Substitutions in a nanobody against a Victivallis Hpt domain-containing protein

The target is an Hpt domain-containing protein from Victivallis: MKEMIVAYIRDNMGLDEEFAGELIDDYRSTITEYIGKAHAAIEASDAAEMRRIGHTIKGFSANIGAEPVRVLGLKLQEAGEAGDVAAGSGLVEEIEGAISAL

The starting nanobody binder, numbered sequentially along its chain, is: EVQLQESGGGLVQAGGSLRLSCAASGSISINSILGWYRQAPGKQREVVAVILISGRLVYVDSVKGRFTISRDNAKNTVYLQMNSLKPEDTAVYYCNVKDMDTGDKGEWGKGTLVTVSS

Predicted starting complex, target first:
């Protein structure tokens, strides 16, 4: 995933590999913050907030080229739209695993 | 759709200072990456300094310690303070905004010319 993201950033944002590394670190920190918010939303059974968080994770991931995380963010958004808070915990764990490998 | 306007360029002697401004026509999202870029005659545009989403500042090595990027959210303005200018810094300077919420790939301003004489 990291190599694909680096190529995406270079090709679509015009930033060299050093700046791509800084952006990836920043992205990881940002998604980690939203993972915490997602855990809180799930604990509170707040499907609407889970939907908003899924949408945000999807958007950030699309814009950096992190396709696996974009797909998971979309699924989290869809689970929130369906009111399926129970599905959210597994999706959040998958997102955490994906960004930890960066 | 945010429009960008650079200003503050001019002719300055080596060792001098300039402050560039980049005014945005609308609100800049807090989830934006802000940057200054430059293009010297006959060369490709290169990154100079970037403000990441976290607020972390990143500089190209050739300007570290001499240039400072900053933003004023109340004024929707990004700045580049350029100190200890060298002839090699001569270029047209551009600002750019990448909105990570909308996916816009950056909006180039018209640029401002900086000429550093020996």
């Amino acid at each position: 995933m990291k190599e694909m993201i680096v190529a995406y950033i270079r090709d679509n944002m015009g930033l060299d590999e050093e700046f791509a590394g800084e952006l990836i670190d920043d992205y990881r920190s940002t998604i980690t913050e939203y993972i915490g918010k997602a855990h809180a939303a799930i604990e509170a059974s707040d499907a609407a907030e889970m939907r908003r968080i899924g949408h945000t994770i999807k958007g950030f991931s699309a814009n950096i080229g992190a396709e696996p995380v974009r797909v998971l963010g979309l699924k989290l958004q869809e689970a929130g739209e369906a009111g399926d808070v129970a599905a959210g915990s597994g999706l959040v764990e998958e997102i955490e695993g994906a960004i930890s490998a960066l | 759709e945010v429009q960008l306007q650079e200003s503050g360029g001019g002719l300055v002697q080596a060792g001098g200072s300039l402050r560039l401004s980049c005014a945005a026509s609308g609100s800049i999202s807090i989830n934006s990456i802000l940057g200054w870029y430059r293009q010297a005659p006959g060369k490709q545009r290169e990154v100079v300094a970037v403000i990441l989403i976290s607020g972390r500042l990143v500089y190209v090595d050739s300007v570290k310690g001499r240039f400072t990027i900053s933003r004023d959210n109340a004024k929707n303005t990004v700045y580049l303070q350029m100190n200890s200018l060298k002839p090699e810094d001569t270029a047209v300077y551009y600002c750019n905004v990448k909105d990570m919420d909308t996916g816009d790939k950056g909006e180039w301003g018209k640029g401002t010319l900086v000429t550093v004489s020996s």

All structures and binding effects here are computed rather than measured, and may be mistaken.

Q: Binder I53 and M100 both touch target F60, and their backbones hydrogen-bond to target D26 and N63, respectively. What's the verdict on I53L/M100G?

A: Favorable: stronger binding is predicted, and both substitutions are kept. L53 preserves the old contacts, while G100 retains only the backbone bond. Binder N31 and I33 now reach target N63, and binder Y37 bonds to the backbone of target M13. Removing methionine may let the loops settle closer, though neither substitution is tested alone.

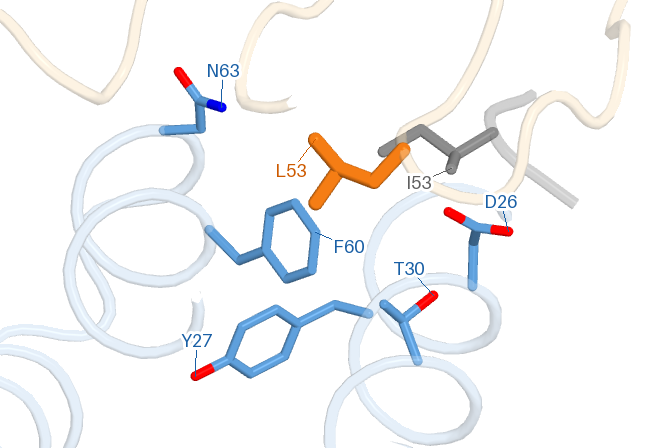
I53L near target D26, Y27 and F60, with the old side chain gray, the new one orange and target residues blue. The close-ups each come from a single predicted structure, whose polar contacts are dashed; only those that persist from model to model count as bonds in the text.

Q: Binder L57 has no stable target partner, and V58 rests on target F19. Is L57T/V58I worth making?

A: Probably, yes. A gain in binding is predicted, and the pair carries forward. T57 stays free, while I58 touches both target F19 and E22, suggesting that the larger hydrocarbon covers this patch better.

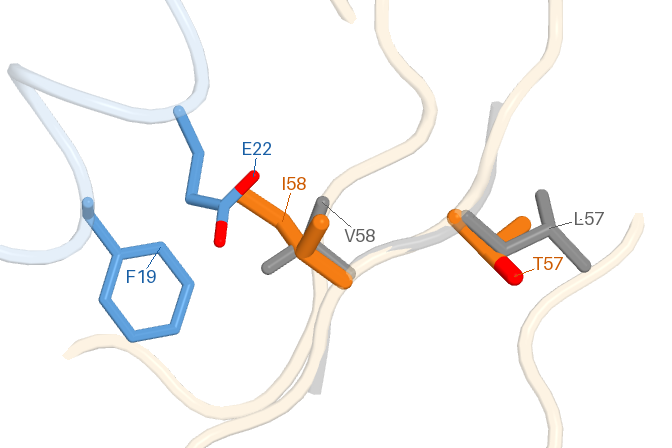
L57T/V58I with target F19 and E22.

Q: Binder N31 contacts target F60 and N63, L52 lies against target L23 and D26, D99 grazes target N63, and G103 has no regular partner. Does N31V/L52N/D99N/G103L hurt binding?

A: Yes, predicted binding suffers badly, and the candidate is dropped. No reliable complex emerges. A polar asparagine may suit target L23 poorly, but four simultaneous substitutions obscure the cause.

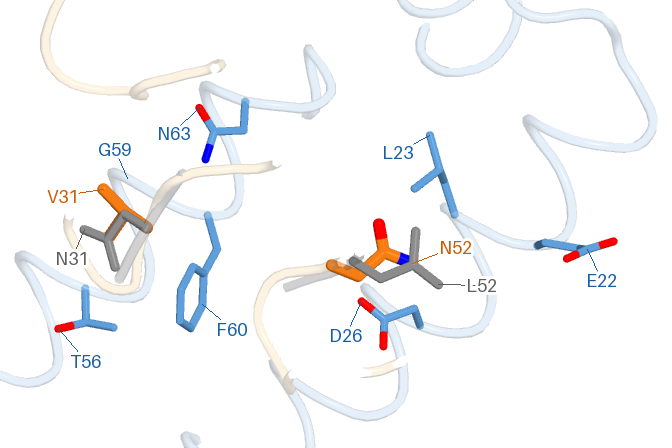
N31V and L52N with target L23, D26, F60 and N63.

Q: Binder R56 forms a salt bridge with target E22, and Y59 brushes target F19. Does R56F/Y59V tighten or loosen the complex?

A: It loosens the modelled complex and is set aside. V59 still brushes target F19. F56 lies against target E22 and D26 but cannot pair with their negative charges, a likely cost.

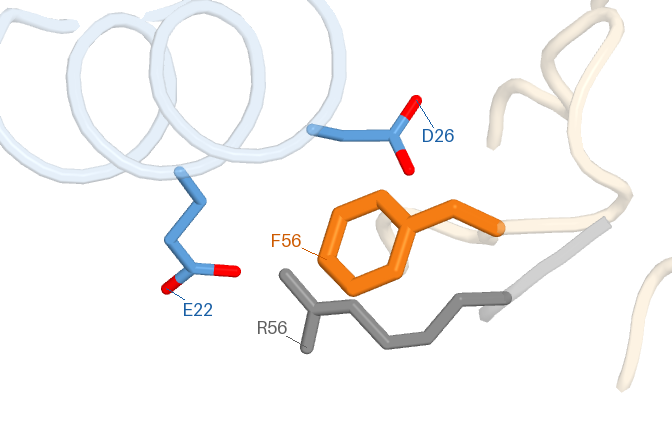
R56F beside target E22 and D26.

Q: Binder L53 contacts target D26, Y27 and F60, while K98 hydrogen-bonds to target Y8 and touches N63. Binder G100 bonds to target N63, and K105 grazes target N12. Would L53I/K98Y/G100M/K105R strengthen the grip?

A: No, the predicted grip is far weaker, and none is kept. M100 retains the backbone bond and R105 gains a bond to target N12, but I53 touches only target F60, and Y98 only target M13. Losing the bonds to target D26 and Y8 plausibly outweighs the gain.

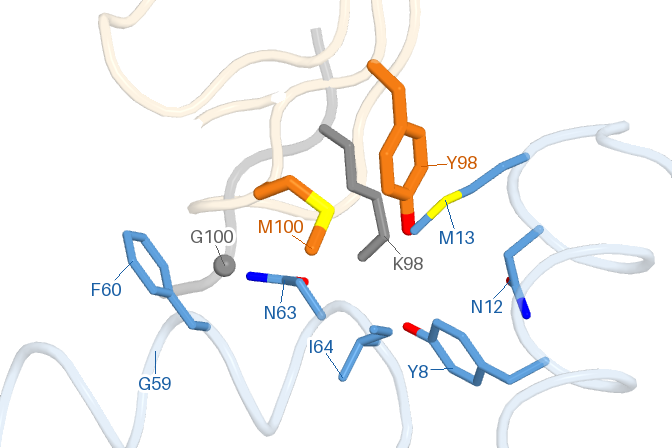
G100M and K98Y near target Y8, M13, F60 and N63.

Q: Binder I33 nestles among target M13, L23 and N63, while L53 meets target D26, Y27 and F60. What's the verdict on I33T/L53H?

A: Very unfavorable: much weaker binding is predicted, so the pair is discarded. The binder cannot be placed with confidence. Making two hydrophobic contact residues more polar may be responsible.

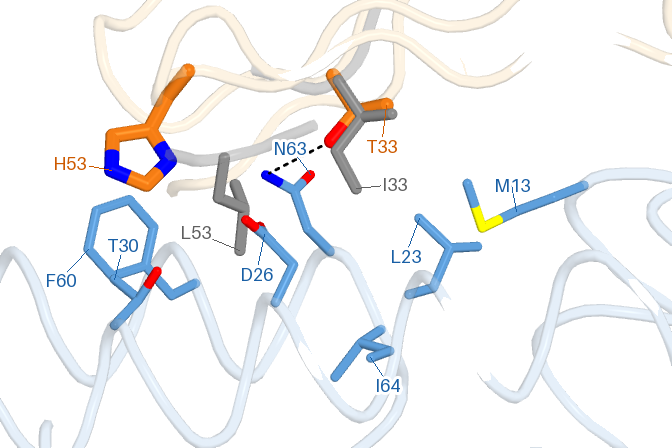
I33T/L53H with target M13, L23, D26 and F60.

Q: Binder K105 only skims target N12. Is K105L worth it?

A: Probably not; binding is predicted to fall, and lysine stays. L105 skims the same residue, while binder K98 gains contact with target M13 and binder G100 loses its bond to target N63. The local contacts do not explain the decline.

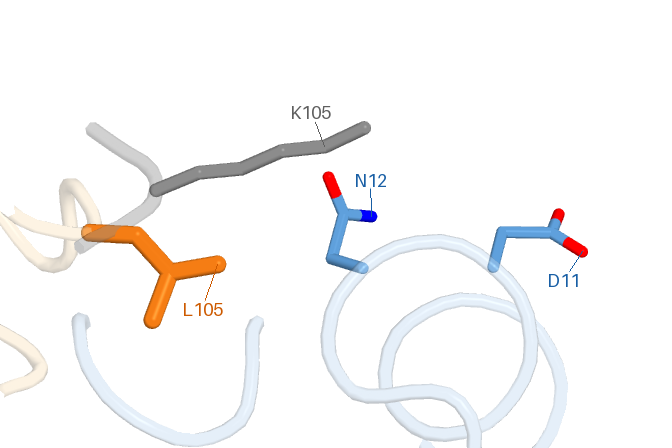
K105L beside target D11 and N12.

Q: Binder I33 touches target M13, L23 and N63. Before I33N goes on an order sheet, does it hurt binding?

A: Yes, computed binding suffers, so isoleucine remains. N33 touches only target N63, and binder V50 loses target F19. An amide is probably a poor partner for the oily side chains of target M13 and L23.

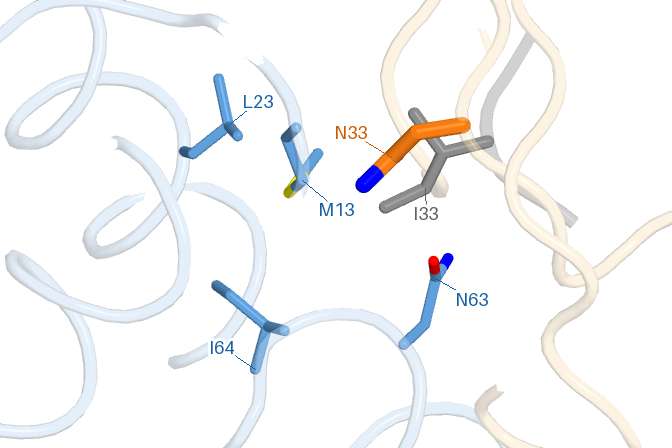
I33N among target M13, L23, N63 and I64.

Q: Binder I30 grazes target F60, N31 contacts target F60 and N63, D104 has no lasting partner, and K105 skims target N12. Does I30N/N31R/D104R/K105L tighten or loosen the complex?

A: It tightens the modelled complex and becomes the best design so far. R31 keeps the old contacts and extends to target T56 and G59, while the other three remain peripheral. The backbones of binder I33 and D99 gain bonds to target N63 as binder G100 loses its own. This rearrangement may help, though credit cannot be divided. K105L, unfavorable alone, comes along.

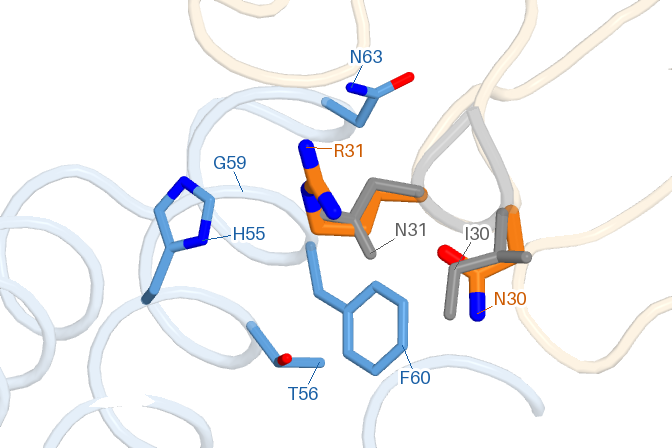
N31R and I30N near target T56, G59, F60 and N63.

Q: Binder I58 covers target F19 and E22, while K98 bonds to target Y8 and touches M13 and N63. Would I58V/K98W strengthen the grip?

A: No, a weaker grip is expected, and the pair is dropped. V58 keeps the same partners. W98 lies against target Y8, N12 and M13 and bonds to the N63 backbone, but the Y8 bond disappears, as do other binder bonds to target N63 and H55. The bulky ring may disturb this polar network.

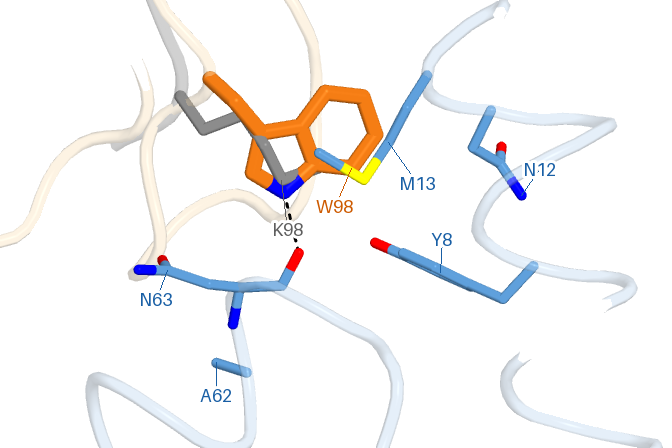
K98W with target Y8, N12, M13 and N63.

Q: Binder I58 sits against target F19 and E22, and Y59 lightly touches target F19. What's the verdict on I58H/Y59R?

A: Unfavorable: predicted binding weakens, and neither is adopted. H58 retains both partners, and R59 has none. Binder R56 loses its salt bridge to target E22, which may explain the decline.

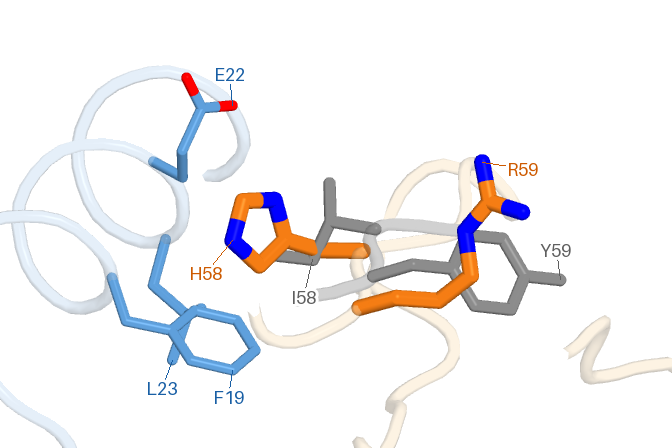
I58H/Y59R near target F19, E22 and L23.

Q: Binder I33 contacts target M13, L23 and N63, and G100 just reaches target G59 and N63. Is I33D/G100Q worth trying?

A: Probably not; binding is predicted to fall steeply, and the candidate is discarded. Its placement is too uncertain to read contacts from. Burying aspartate's charge beside hydrophobic residues is a likely penalty, though glutamine may contribute.

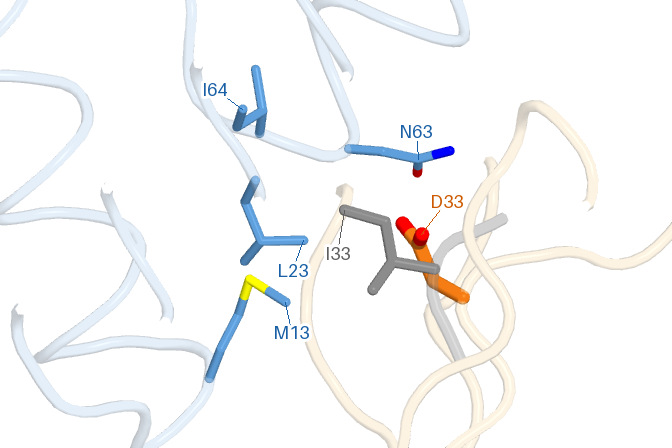
I33D with target M13, L23, N63 and I64.

Q: Binder L34 makes no persistent target contact, while I58 meets target F19 and E22. Does L34A/I58L hurt binding?

A: No, it is predicted to help, and both carry forward. A34 stays off the target, L58 keeps the same partners, and binder L105 settles against target N12. A subtly better fit is possible, but the contacts do not show which substitution matters.

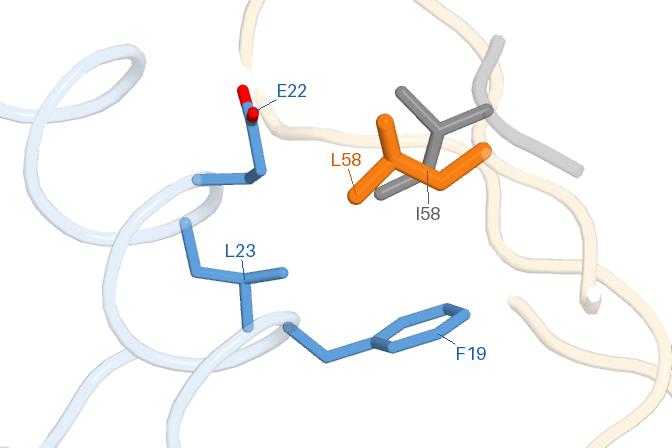
I58L beside target F19, E22 and L23.

Q: Binder S54 hydrogen-bonds to target D26 through both backbone and side chain, and L105 rests on target N12. Does S54P/L105T tighten or loosen the complex?

A: It greatly loosens the modelled complex and is rejected. P54 merely grazes target T30, T105 loses contact, and binder L53 also loses its bond to target D26. Proline has neither a hydroxyl nor a backbone NH, so it probably dismantles this anchor.

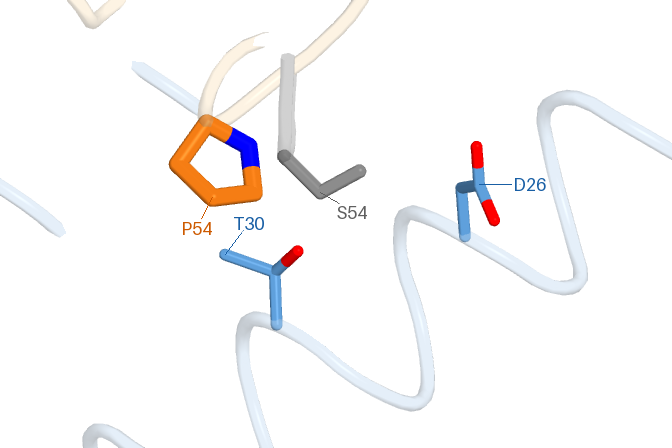
S54P near target D26 and T30.

Q: Binder I33 touches target M13 and N63, with a backbone bond to the latter, and L58 covers target F19 and E22. Would I33W/L58I strengthen the grip?

A: No, the computed grip weakens sharply, and neither stays. I58 keeps the same partners. W33 touches target M13 and L15 but leaves N63, and binder R31 loses target T56, G59 and N63. Tryptophan may be too large, displacing the loop.

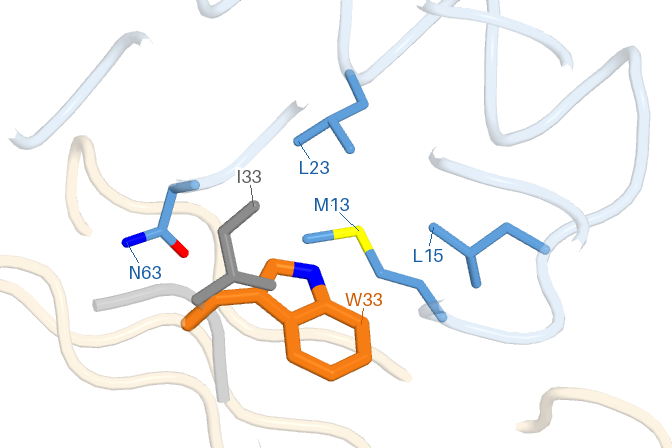
I33W among target M13, L15, L23 and N63.

Q: Binder L52 lies against target L23 and D26, while K98 bonds to target Y8 and N12 and touches M13 and N63. What's the verdict on L52H/K98Q?

A: Strongly unfavorable in the prediction, so the best design so far stands. No dependable binding arrangement is found. Losing leucine's hydrophobic fit, lysine's charged tip, or both could be the cause.

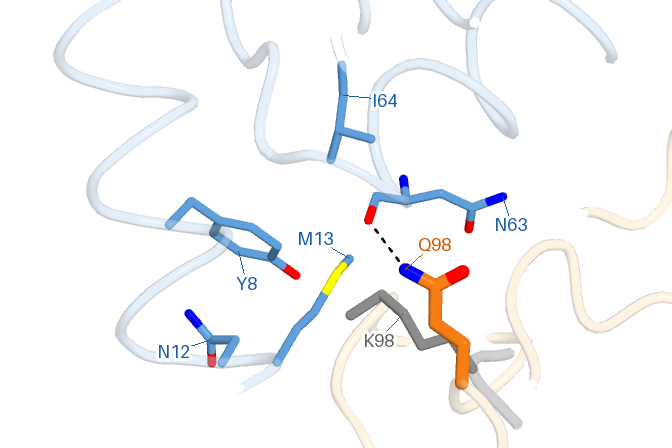
K98Q with target Y8, N12, M13 and N63.

Q: Binder L53 touches target Y27, F60 and N63, and its backbone bonds to target D26. Is L53K worth it?

A: Probably not; a large loss of binding is predicted, and leucine stays. The model offers no trustworthy placement, but this single substitution suggests that the aromatic patch tolerates a charged side chain poorly.

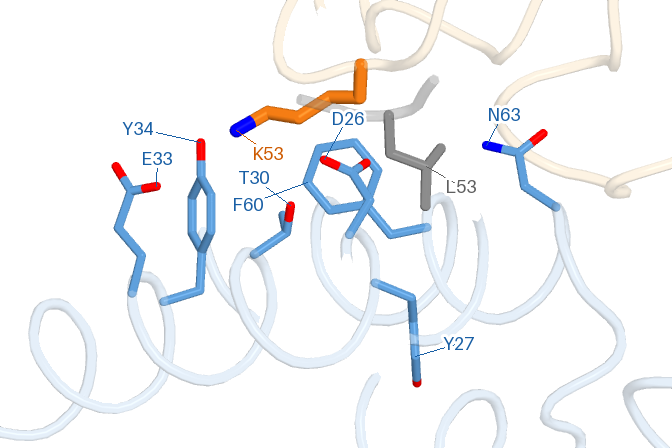
L53K near target D26, Y27, F60 and N63.

Q: Binder R31 stretches across target T56, G59 and F60, with a backbone bond to target N63. Does R31V hurt binding?

A: No, predicted binding improves, and valine is kept. V31 has no lasting target contact, but binder S32 gains a bond to target N63 and binder V60 meets target F19. Backbone bonds from binder I33 and G103 are lost. The binder may seat itself better, though these mixed changes do not clearly explain the gain.

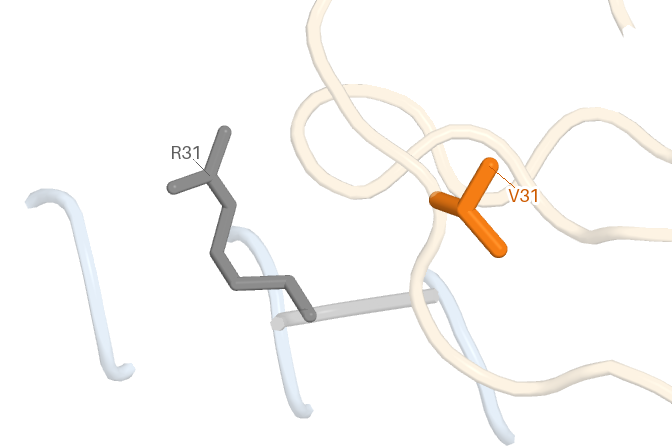
R31V, with the old binder laid onto the new pose and no target residue close enough to draw.

That candidate is the best overall, with far better predicted binding than the start. It carries I30N/N31V/L34A/I53L/L57T/V58L/M100G/D104R/K105L: EVQLQESGGGLVQAGGSLRLSCAASGSISNVSIAGWYRQAPGKQREVVAVILLSGRTLYVDSVKGRFTISRDNAKNTVYLQMNSLKPEDTAVYYCNVKDGDTGRLGEWGKGTLVTVSS

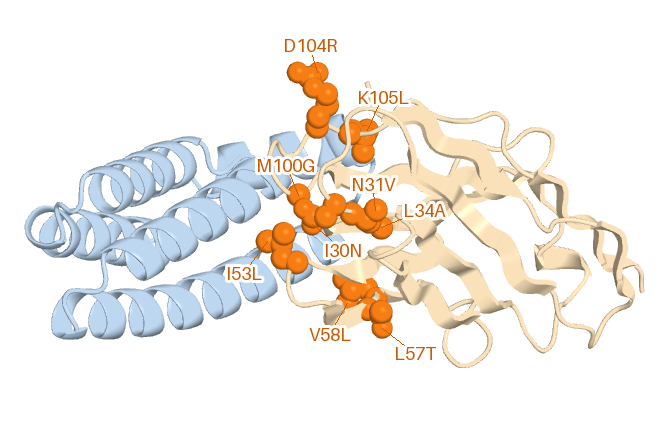
The final complex, with the target pale blue, the binder pale orange and side chains that differ from the start as orange spheres.

For this target, the predictions favor medium-sized aliphatic side chains on the binder: I33 against target M13, L52 against target L23, L53 against target Y27 and F60, and L58, with V47, V50 and V60, around target F19. They also favor keeping the binder's polar anchors: S54 for target D26, positively charged R56 for target E22 and D26, and K98 for target Y8, N12 and N63. At binder position 31, valine is preferred to arginine despite touching less.

They disfavor polar, charged or very bulky residues at binder position 33, lysine at 53, polar replacements at 52, proline at 54, and aromatic rings at 56 or 98. Of these warnings, only I33N and L53K rest on single substitutions; the others are inferred from combinations.